# Changing a minibinder against a ParE-like toxin

The target is a type II toxin-antitoxin system ParE-like toxin domain-containing protein from Actinomycetota.

Target sequence: MEYQLKFHPAAAKDLFKLAKNSKALGQIIIDNHLPKIVGDPLNAGRRKKGDLSHIFGYNFNYQRVSYRILYQVENDTVRIIALGVHDVAYKKAKKRREQ

Starting binder: DEYEEFKEEIKERYAEQEEELRELADRYAESGGRDGELREELVRLIRSVRIWFVVLRIASAEAGDDEDELEEIKREVEAAKEYVEELLRQ

In silico complex, binder last:
Amino acid sequence: MEYQLKFHPAAAKDLFKLAKNSKALGQIIIDNHLPKIVGDPLNAGRRKKGDLSHIFGYNFNYQRVSYRILYQVENDTVRIIALGVHDVAYKKAKKRREQ
Amino acid sequence: DEYEEFKEEIKERYAEQEEELRELADRYAESGGRDGELREELVRLIRSVRIWFVVLRIASAEAGDDEDELEEIKREVEAAKEYVEELLRQ
């Protein structure tokens, strides 16, 4: 099954800021991590509970820093809603879920 | 703004990914479609190329839109994708 990829506008800015600070991080997110999510979104990340239901969290480490990509899956669409280090990404996802 | 600076870097990376896709597809075709590892690499690379294009579109829209250039890139990506998908069906 082929999923479409979309970004919340603020999540696109998250990605560009990370990539501006580290070209290699931006490349790895787009080359490795986003493809894993788009290829199997229901299993690549873990579904969140509580008030973040229908939100999935994908985790990876880069240079000893833990990053998260938070996304929604609706129909055939994966919508990226936040990216960043653990605490920041989670807070952003809570804010953006209803936007 | 910061999107303009990034747009050119993203275009360069996207072009590298598209070139790699064409090279892998040629190698897969030369193998007669018998290289299972190369087949899986093609599937992953197609996905990556599509994602780079999505990122490029967003960066271009935020920086000030040049639809002619993006439309040409889109046609090239879709042609490469369709060629590879046809190879994978064989």

All structures here are computed, and every gain, loss or tie in binding is a prediction, not a measurement.

## E to K at position 2, F to M at 6, I to Y at 51

In the binder's first helix, E2 grazes target K20 and F6 rests on target F16 and A19. In its second, I51 sits against target L5, L34, P35 and V38. What happens when all three change?

Result: The variant ranks far lower, with no reliable bound structure, and is dropped. Tyrosine may crowd the hydrophobic site at 51, but no change is isolated.

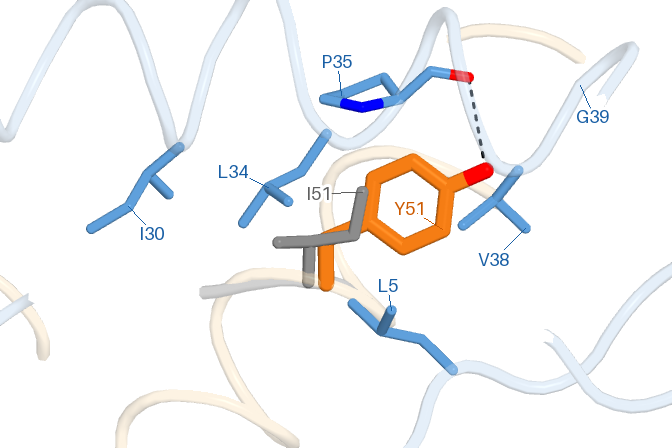
I to Y at position 51 near L5, L34, P35 and V38, with the old side chain gray, the new one orange and target residues blue. Throughout, dashed lines are the polar contacts of just the one model drawn; some don't hold up in repeat predictions, and the text doesn't count them.

## I to E at position 58

Binder I58, in the second helix, lies against target F7, A12 and F16. How does an acid fare there?

Result: Computed binding goes up, and E58 enters the working design. It keeps the same partners, presumably through its hydrocarbon stem, while binder E62 now reaches target K13 and F16. That added contact may explain the gain.

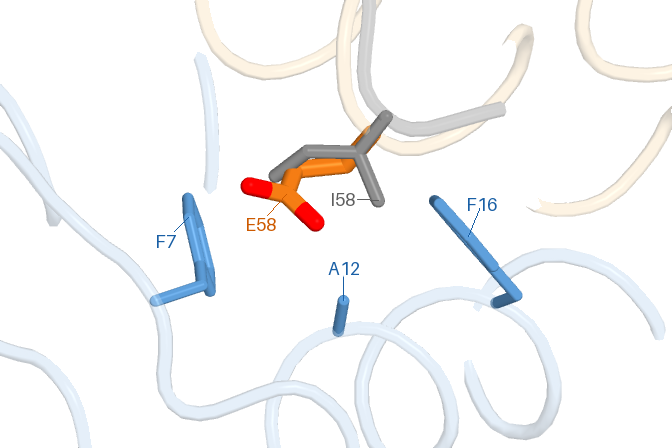
I to E at position 58, beside target F7, A12 and F16.

## W to F at position 52, V to L at 55, E to K at 58

Binder W52 touches target I30 and hydrogen-bonds to D31. Binder V55 meets target F7, L15 and I30, and E58 meets F7, A12 and F16. What does reworking this stretch do?

Result: The model finds binding far less likely and cannot place the binder confidently. A missing hydrogen-bond donor, extra bulk and a reversed charge are all possible causes.

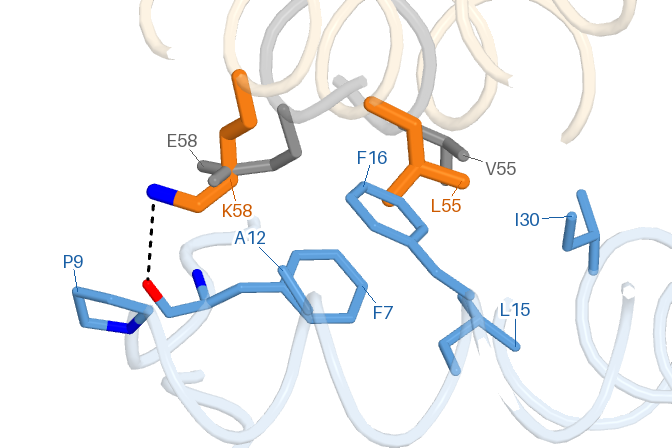
V to L at position 55 and E to K at 58, near target F7, L15 and F16.

## W to Y at position 52

Can tyrosine stand in for binder W52, which leans on target I30 and hydrogen-bonds to D31?

Result: The variant ranks higher, and Y52 is carried forward. Its ring and hydroxyl preserve both interactions. The smaller ring may fit more comfortably, though the contacts alone do not explain the gain.

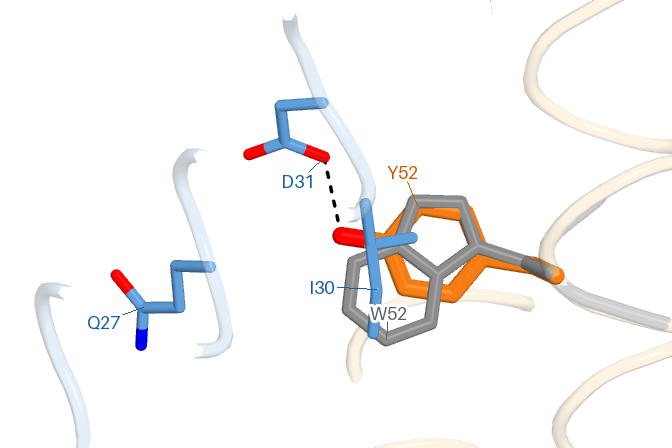
W to Y at position 52, beside target I30 and D31.

## R to H at position 44

Binder R44, in the second helix, has no consistent contact with the target. Does histidine make a difference?

Result: Computed binding holds about level, so R44 stays. H44 only brushes target D31 and P35, probably too lightly to matter.

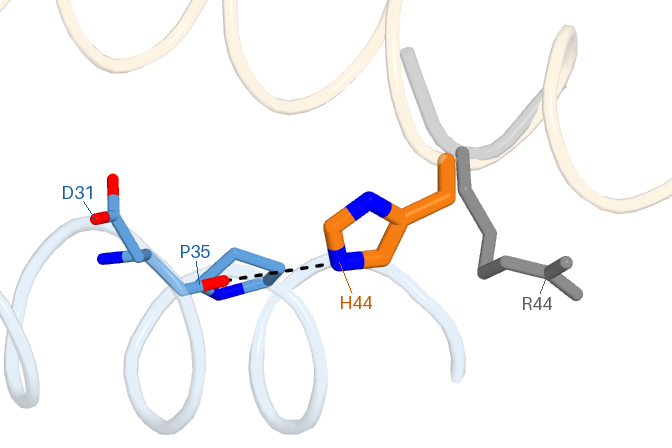
R to H at position 44, near target D31 and P35.

## F to A at position 6, R to Q at 13, R to L at 47

Binder F6 covers target F16 and A19, R13 skims target Q27, and R47 stretches over target P35, V38 and G39. What do shorter side chains do?

Result: Computed binding drops sharply, and the variant is discarded. Binder A6 touches target K20 instead, Q13 rests on Q27, and L47 keeps only P35. Binder V55 also loses target I30, and E62 loses F16. Despite some new contacts, thinner coverage of the hydrophobic surface may be the cost.

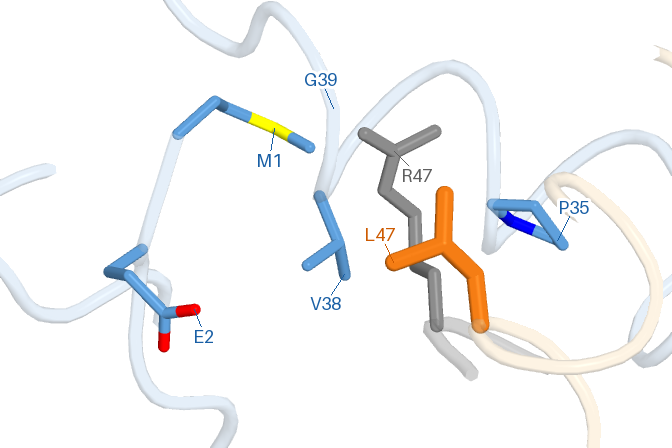
R to L at position 47, near target P35, V38 and G39.

## F to M at position 6, R to W at 47, V to I at 54

Binder F6 contacts target F16 and A19, R47 spans P35, V38 and G39, and V54 lies on the target's strand residues L5 and F7. How does this hydrophobic trio compare?

Result: It ranks far below the working design. Binder M6 meets target F16 and K20, W47 meets target Y3, P35 and V38, and I54 keeps its partners. Binder V55 loses target I30 and E58 loses F7, suggesting that added bulk shifts the second helix.

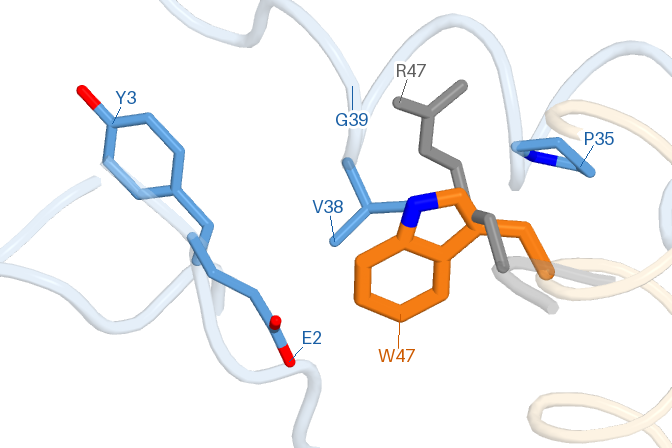
R to W at position 47, near target Y3, P35 and V38.

## Y to W at position 3, R to N at 50, V to F at 54

Binder Y3 touches target F16, R50 grazes target E2, and V54 meets target L5 and F7. What comes of larger rings and a shorter polar residue?

Result: Binding is far less likely, by the model. Binder W3 adds target K20, but N50 has no lasting contact and F54 loses F7. The ring at 54 may fit the strand poorly, though its effect cannot be separated.

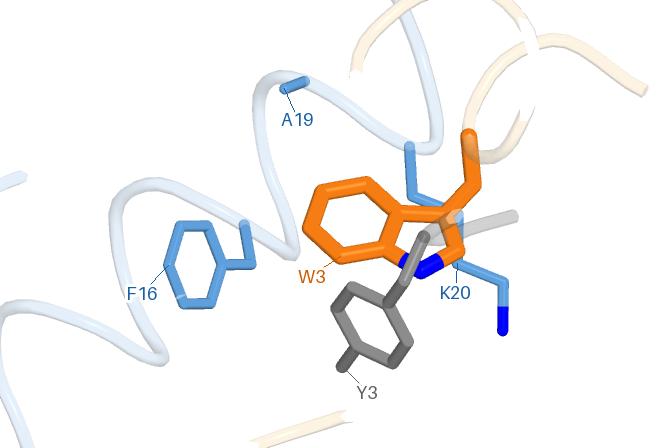
Y to W at position 3 near target F16 and K20, with the old binder laid onto the new pose.

## R to T at position 47

Binder R47 runs along target P35, V38 and G39. Does its length matter?

Result: The ranking hardly moves, and R47 remains. T47 retains only P35. Binder K81 gains a salt bridge to target E2, while binder E9 loses one to target K23. Arginine's reach appears dispensable, or else is compensated.

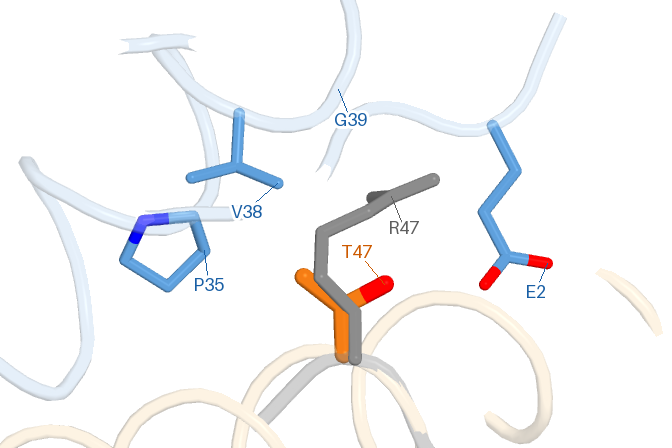
R to T at position 47, near target P35, V38 and G39.

## F to L at position 6, V to P at 55, E to L at 62

Binder F6 sits on target F16 and A19, V55 on F7, L15 and I30, and E62 on K13 and F16. How do two leucines and a proline fare?

Result: Computed binding falls steeply, and no dependable complex emerges. Proline is the natural suspect because it interrupts a helix's backbone hydrogen bonds, but the leucines may contribute.

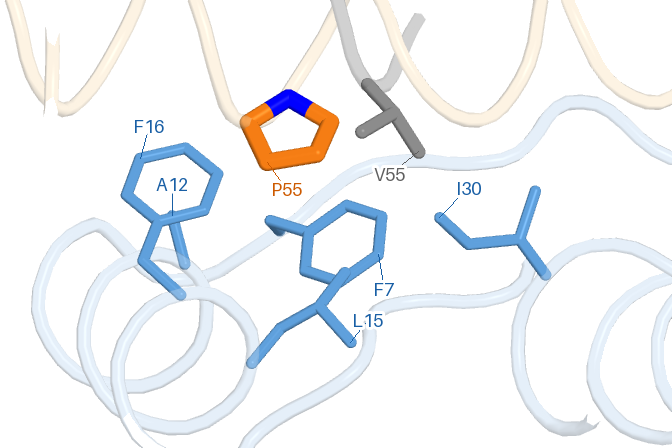
V to P at position 55, near target F7, L15 and I30.

## I to P at position 51

Binder I51 nestles among target L5, L34, P35 and V38. What does proline do here?

Result: This variant ranks far lower, with no trustworthy placement. Proline probably distorts the helix that supplies most of the interface.

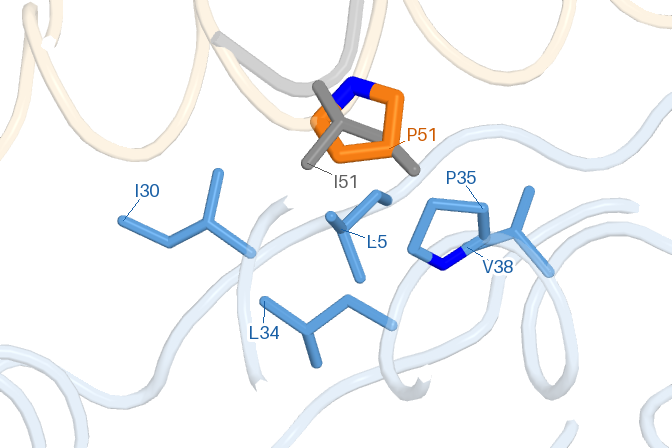
I to P at position 51, among target L5, L34, P35 and V38.

## F to I at position 6

Binder F6 presses on target F16 and A19. Does its aromatic ring matter?

Result: Computed binding is essentially unchanged, and the working design keeps F6. I6 touches target F16 and K20, and binder V55 and E58 also contact F16. A nonaromatic hydrophobic residue seems sufficient.

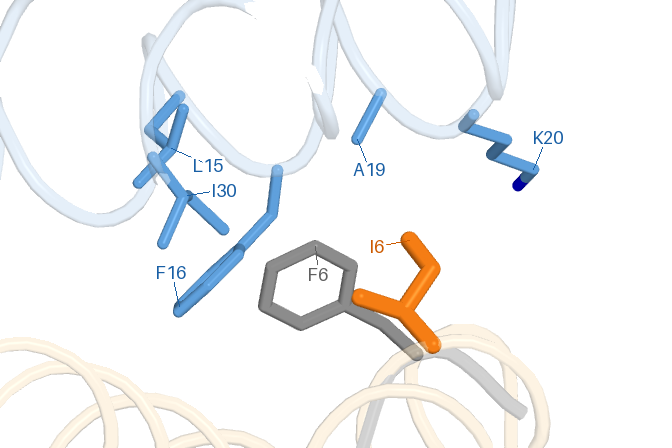
F to I at position 6, near target F16, A19 and K20.

## Y to V at position 3, V to L at 55, A to I at 59

Binder Y3 and A59 both touch target F16, while V55 meets F7, L15 and I30. What does redistributing their bulk do?

Result: The variant ranks lower and is set aside. Binder V3 only skims target F16, I59 has no stable contact, and L55 trades I30 for A12. A looser hold on F16 may outweigh new hydrogen bonds from binder R44 and S48 to target D31.

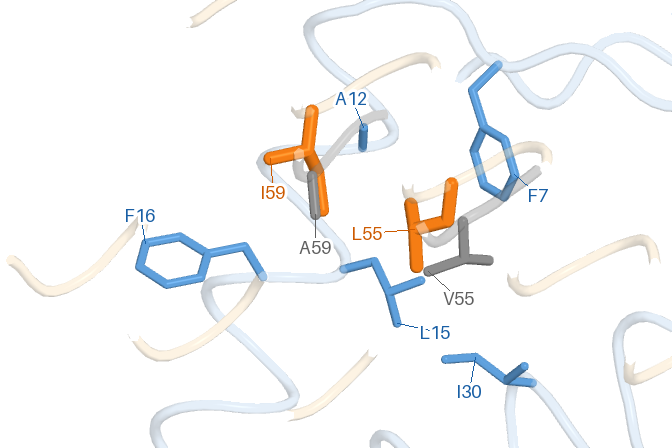
V to L at position 55 and A to I at 59, near target F7, A12, L15 and F16.

## I to F at position 51

How does phenylalanine suit the spot where binder I51 meets target L5, L34, P35 and V38?

Result: By the model, binding becomes far less likely, and the binder finds no convincing position. As the earlier tyrosine variant hinted, this site seems too tight for an aromatic ring.

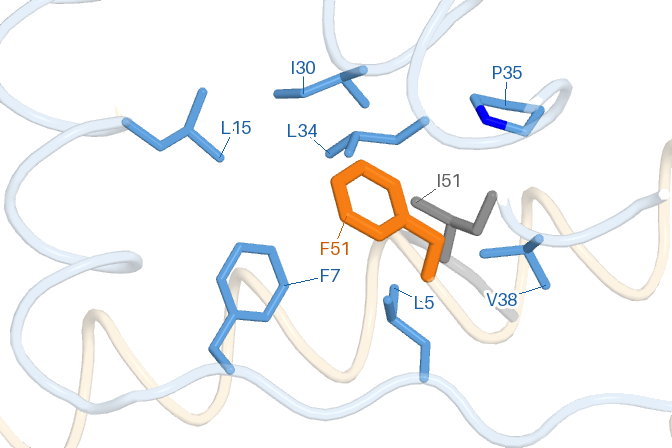
I to F at position 51, among target L5, L34, P35 and V38.

## Y to I at position 52

Binder Y52 rests on target I30 and hydrogen-bonds to D31. What if it becomes purely hydrophobic?

Result: Computed binding goes down, so Y52 stays. I52 barely reaches either residue and cannot form the hydrogen bond. Tryptophan and tyrosine both offer a ring with a donor, which is probably what this site rewards.

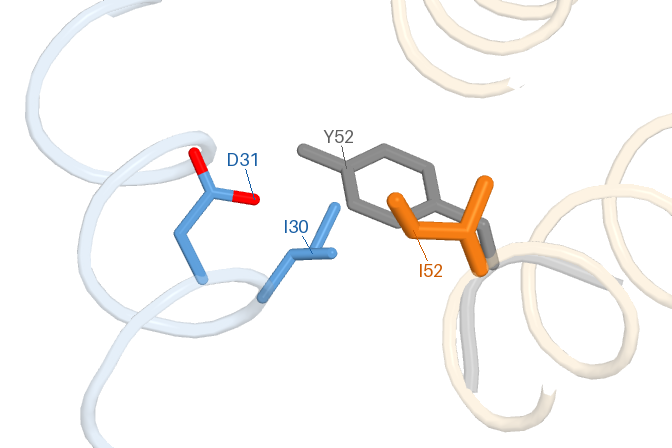
Y to I at position 52, beside target I30 and D31.

## V to Y at position 55

Binder V55 sits against target F7, L15 and I30. What does tyrosine make of this patch?

Result: It ranks far lower. Y55 touches target F7, A12 and L15 and hydrogen-bonds to the backbone of F16. However, binder R47 and I51 lose target V38, and A59 loses F16. The ring probably pries the helix out of position.

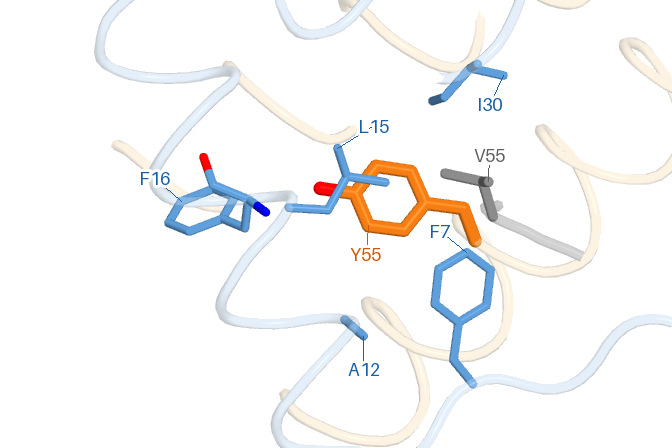
V to Y at position 55, near target F7, A12, L15 and F16.

## E to A at position 2, F to L at 6, I to T at 51

Binder E2 forms a salt bridge with target K20, F6 contacts F16 and A19, and I51 contacts L5, L34, P35 and V38. What follows from trimming all three?

Result: Computed binding declines, and the variant is dropped. Binder A2 merely touches target K20, L6 keeps F16, and T51 keeps L34 and P35. The lost salt bridge or a hydroxyl in hydrophobic surroundings could be responsible.

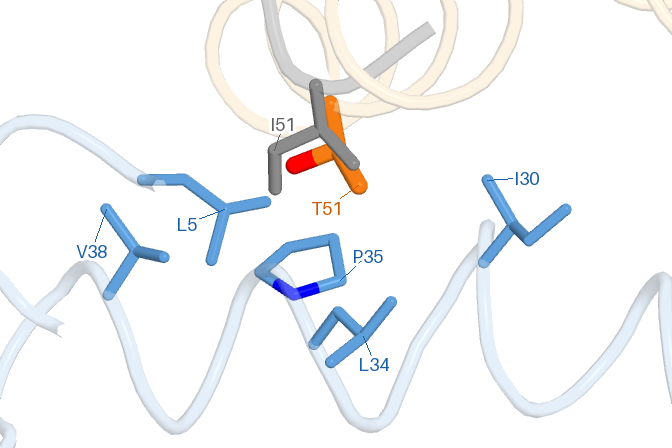
I to T at position 51, near target L5, L34, P35 and V38.

## F to M at position 6, I to A at 51, A to V at 59

Binder F6 and A59 both contact target F16, with F6 also on A19, while I51 meets L5, L34, P35 and V38. How does this combination fare?

Result: The variant ranks higher and becomes the working design. Binder M6 touches target F16 and K20, V59 keeps F16, and A51 only grazes L5, I30 and L34. Binder R44 now hydrogen-bonds to the backbone of target D31, and S48 rests against that residue. Less bulk at 51 may let the helix settle closer, but the three changes cannot be credited separately.

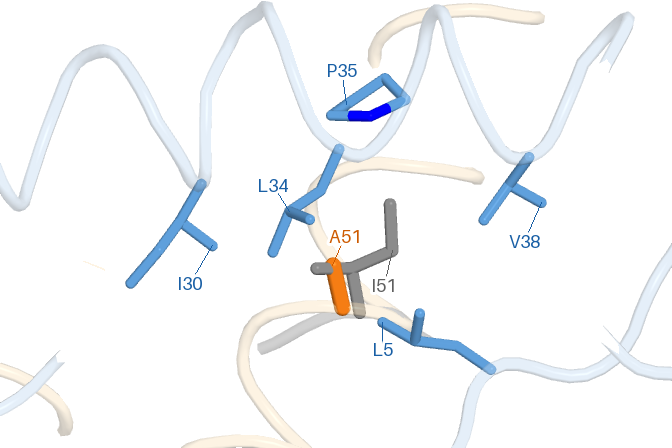
I to A at position 51, near target L5, I30 and L34.

## What this target wants from a binder

The best design carries M6, A51, Y52, E58 and V59. It ranks far above the start, with a confidently predicted interface.

Final binder: DEYEEMKEEIKERYAEQEEELRELADRYAESGGRDGELREELVRLIRSVRAYFVVLREVSAEAGDDEDELEEIKREVEAAKEYVEELLRQ

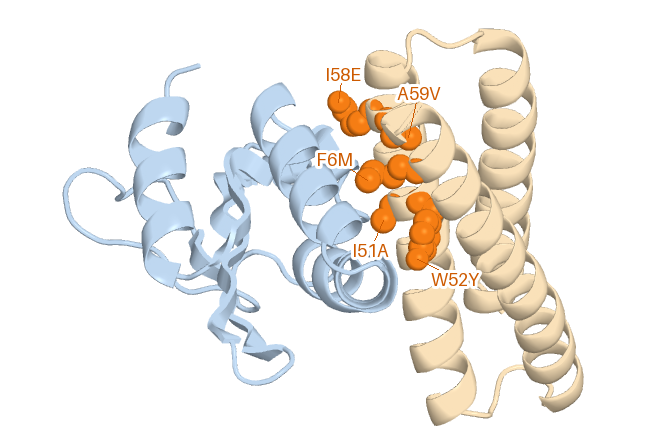
The final complex, with the target pale blue, the binder pale orange and side chains that differ from the start as orange spheres.

The predictions favor an unbroken second helix with compact hydrophobic residues, V54 and V55, against target L5, F7, L15 and I30. Position 52 does best with a hydrogen-bonding ring, preferably tyrosine, facing target I30 and D31. Glutamate beats isoleucine at 58, beside target F7 and A12.

Binder Y3, M6, V59 and E62 surround target F16, and position 6 tolerates a nonaromatic hydrophobic residue. Salt bridges from binder E2 to target K20 and from R13 to target D31 round out the modelled interface, while positions 44 and 47 each tolerate a shorter side chain.

The predictions disfavor proline in the second helix, aromatic bulk at 51 or 55, and a purely hydrophobic residue at 52. At 51, isoleucine or, in the final combination, alanine is the better-supported choice.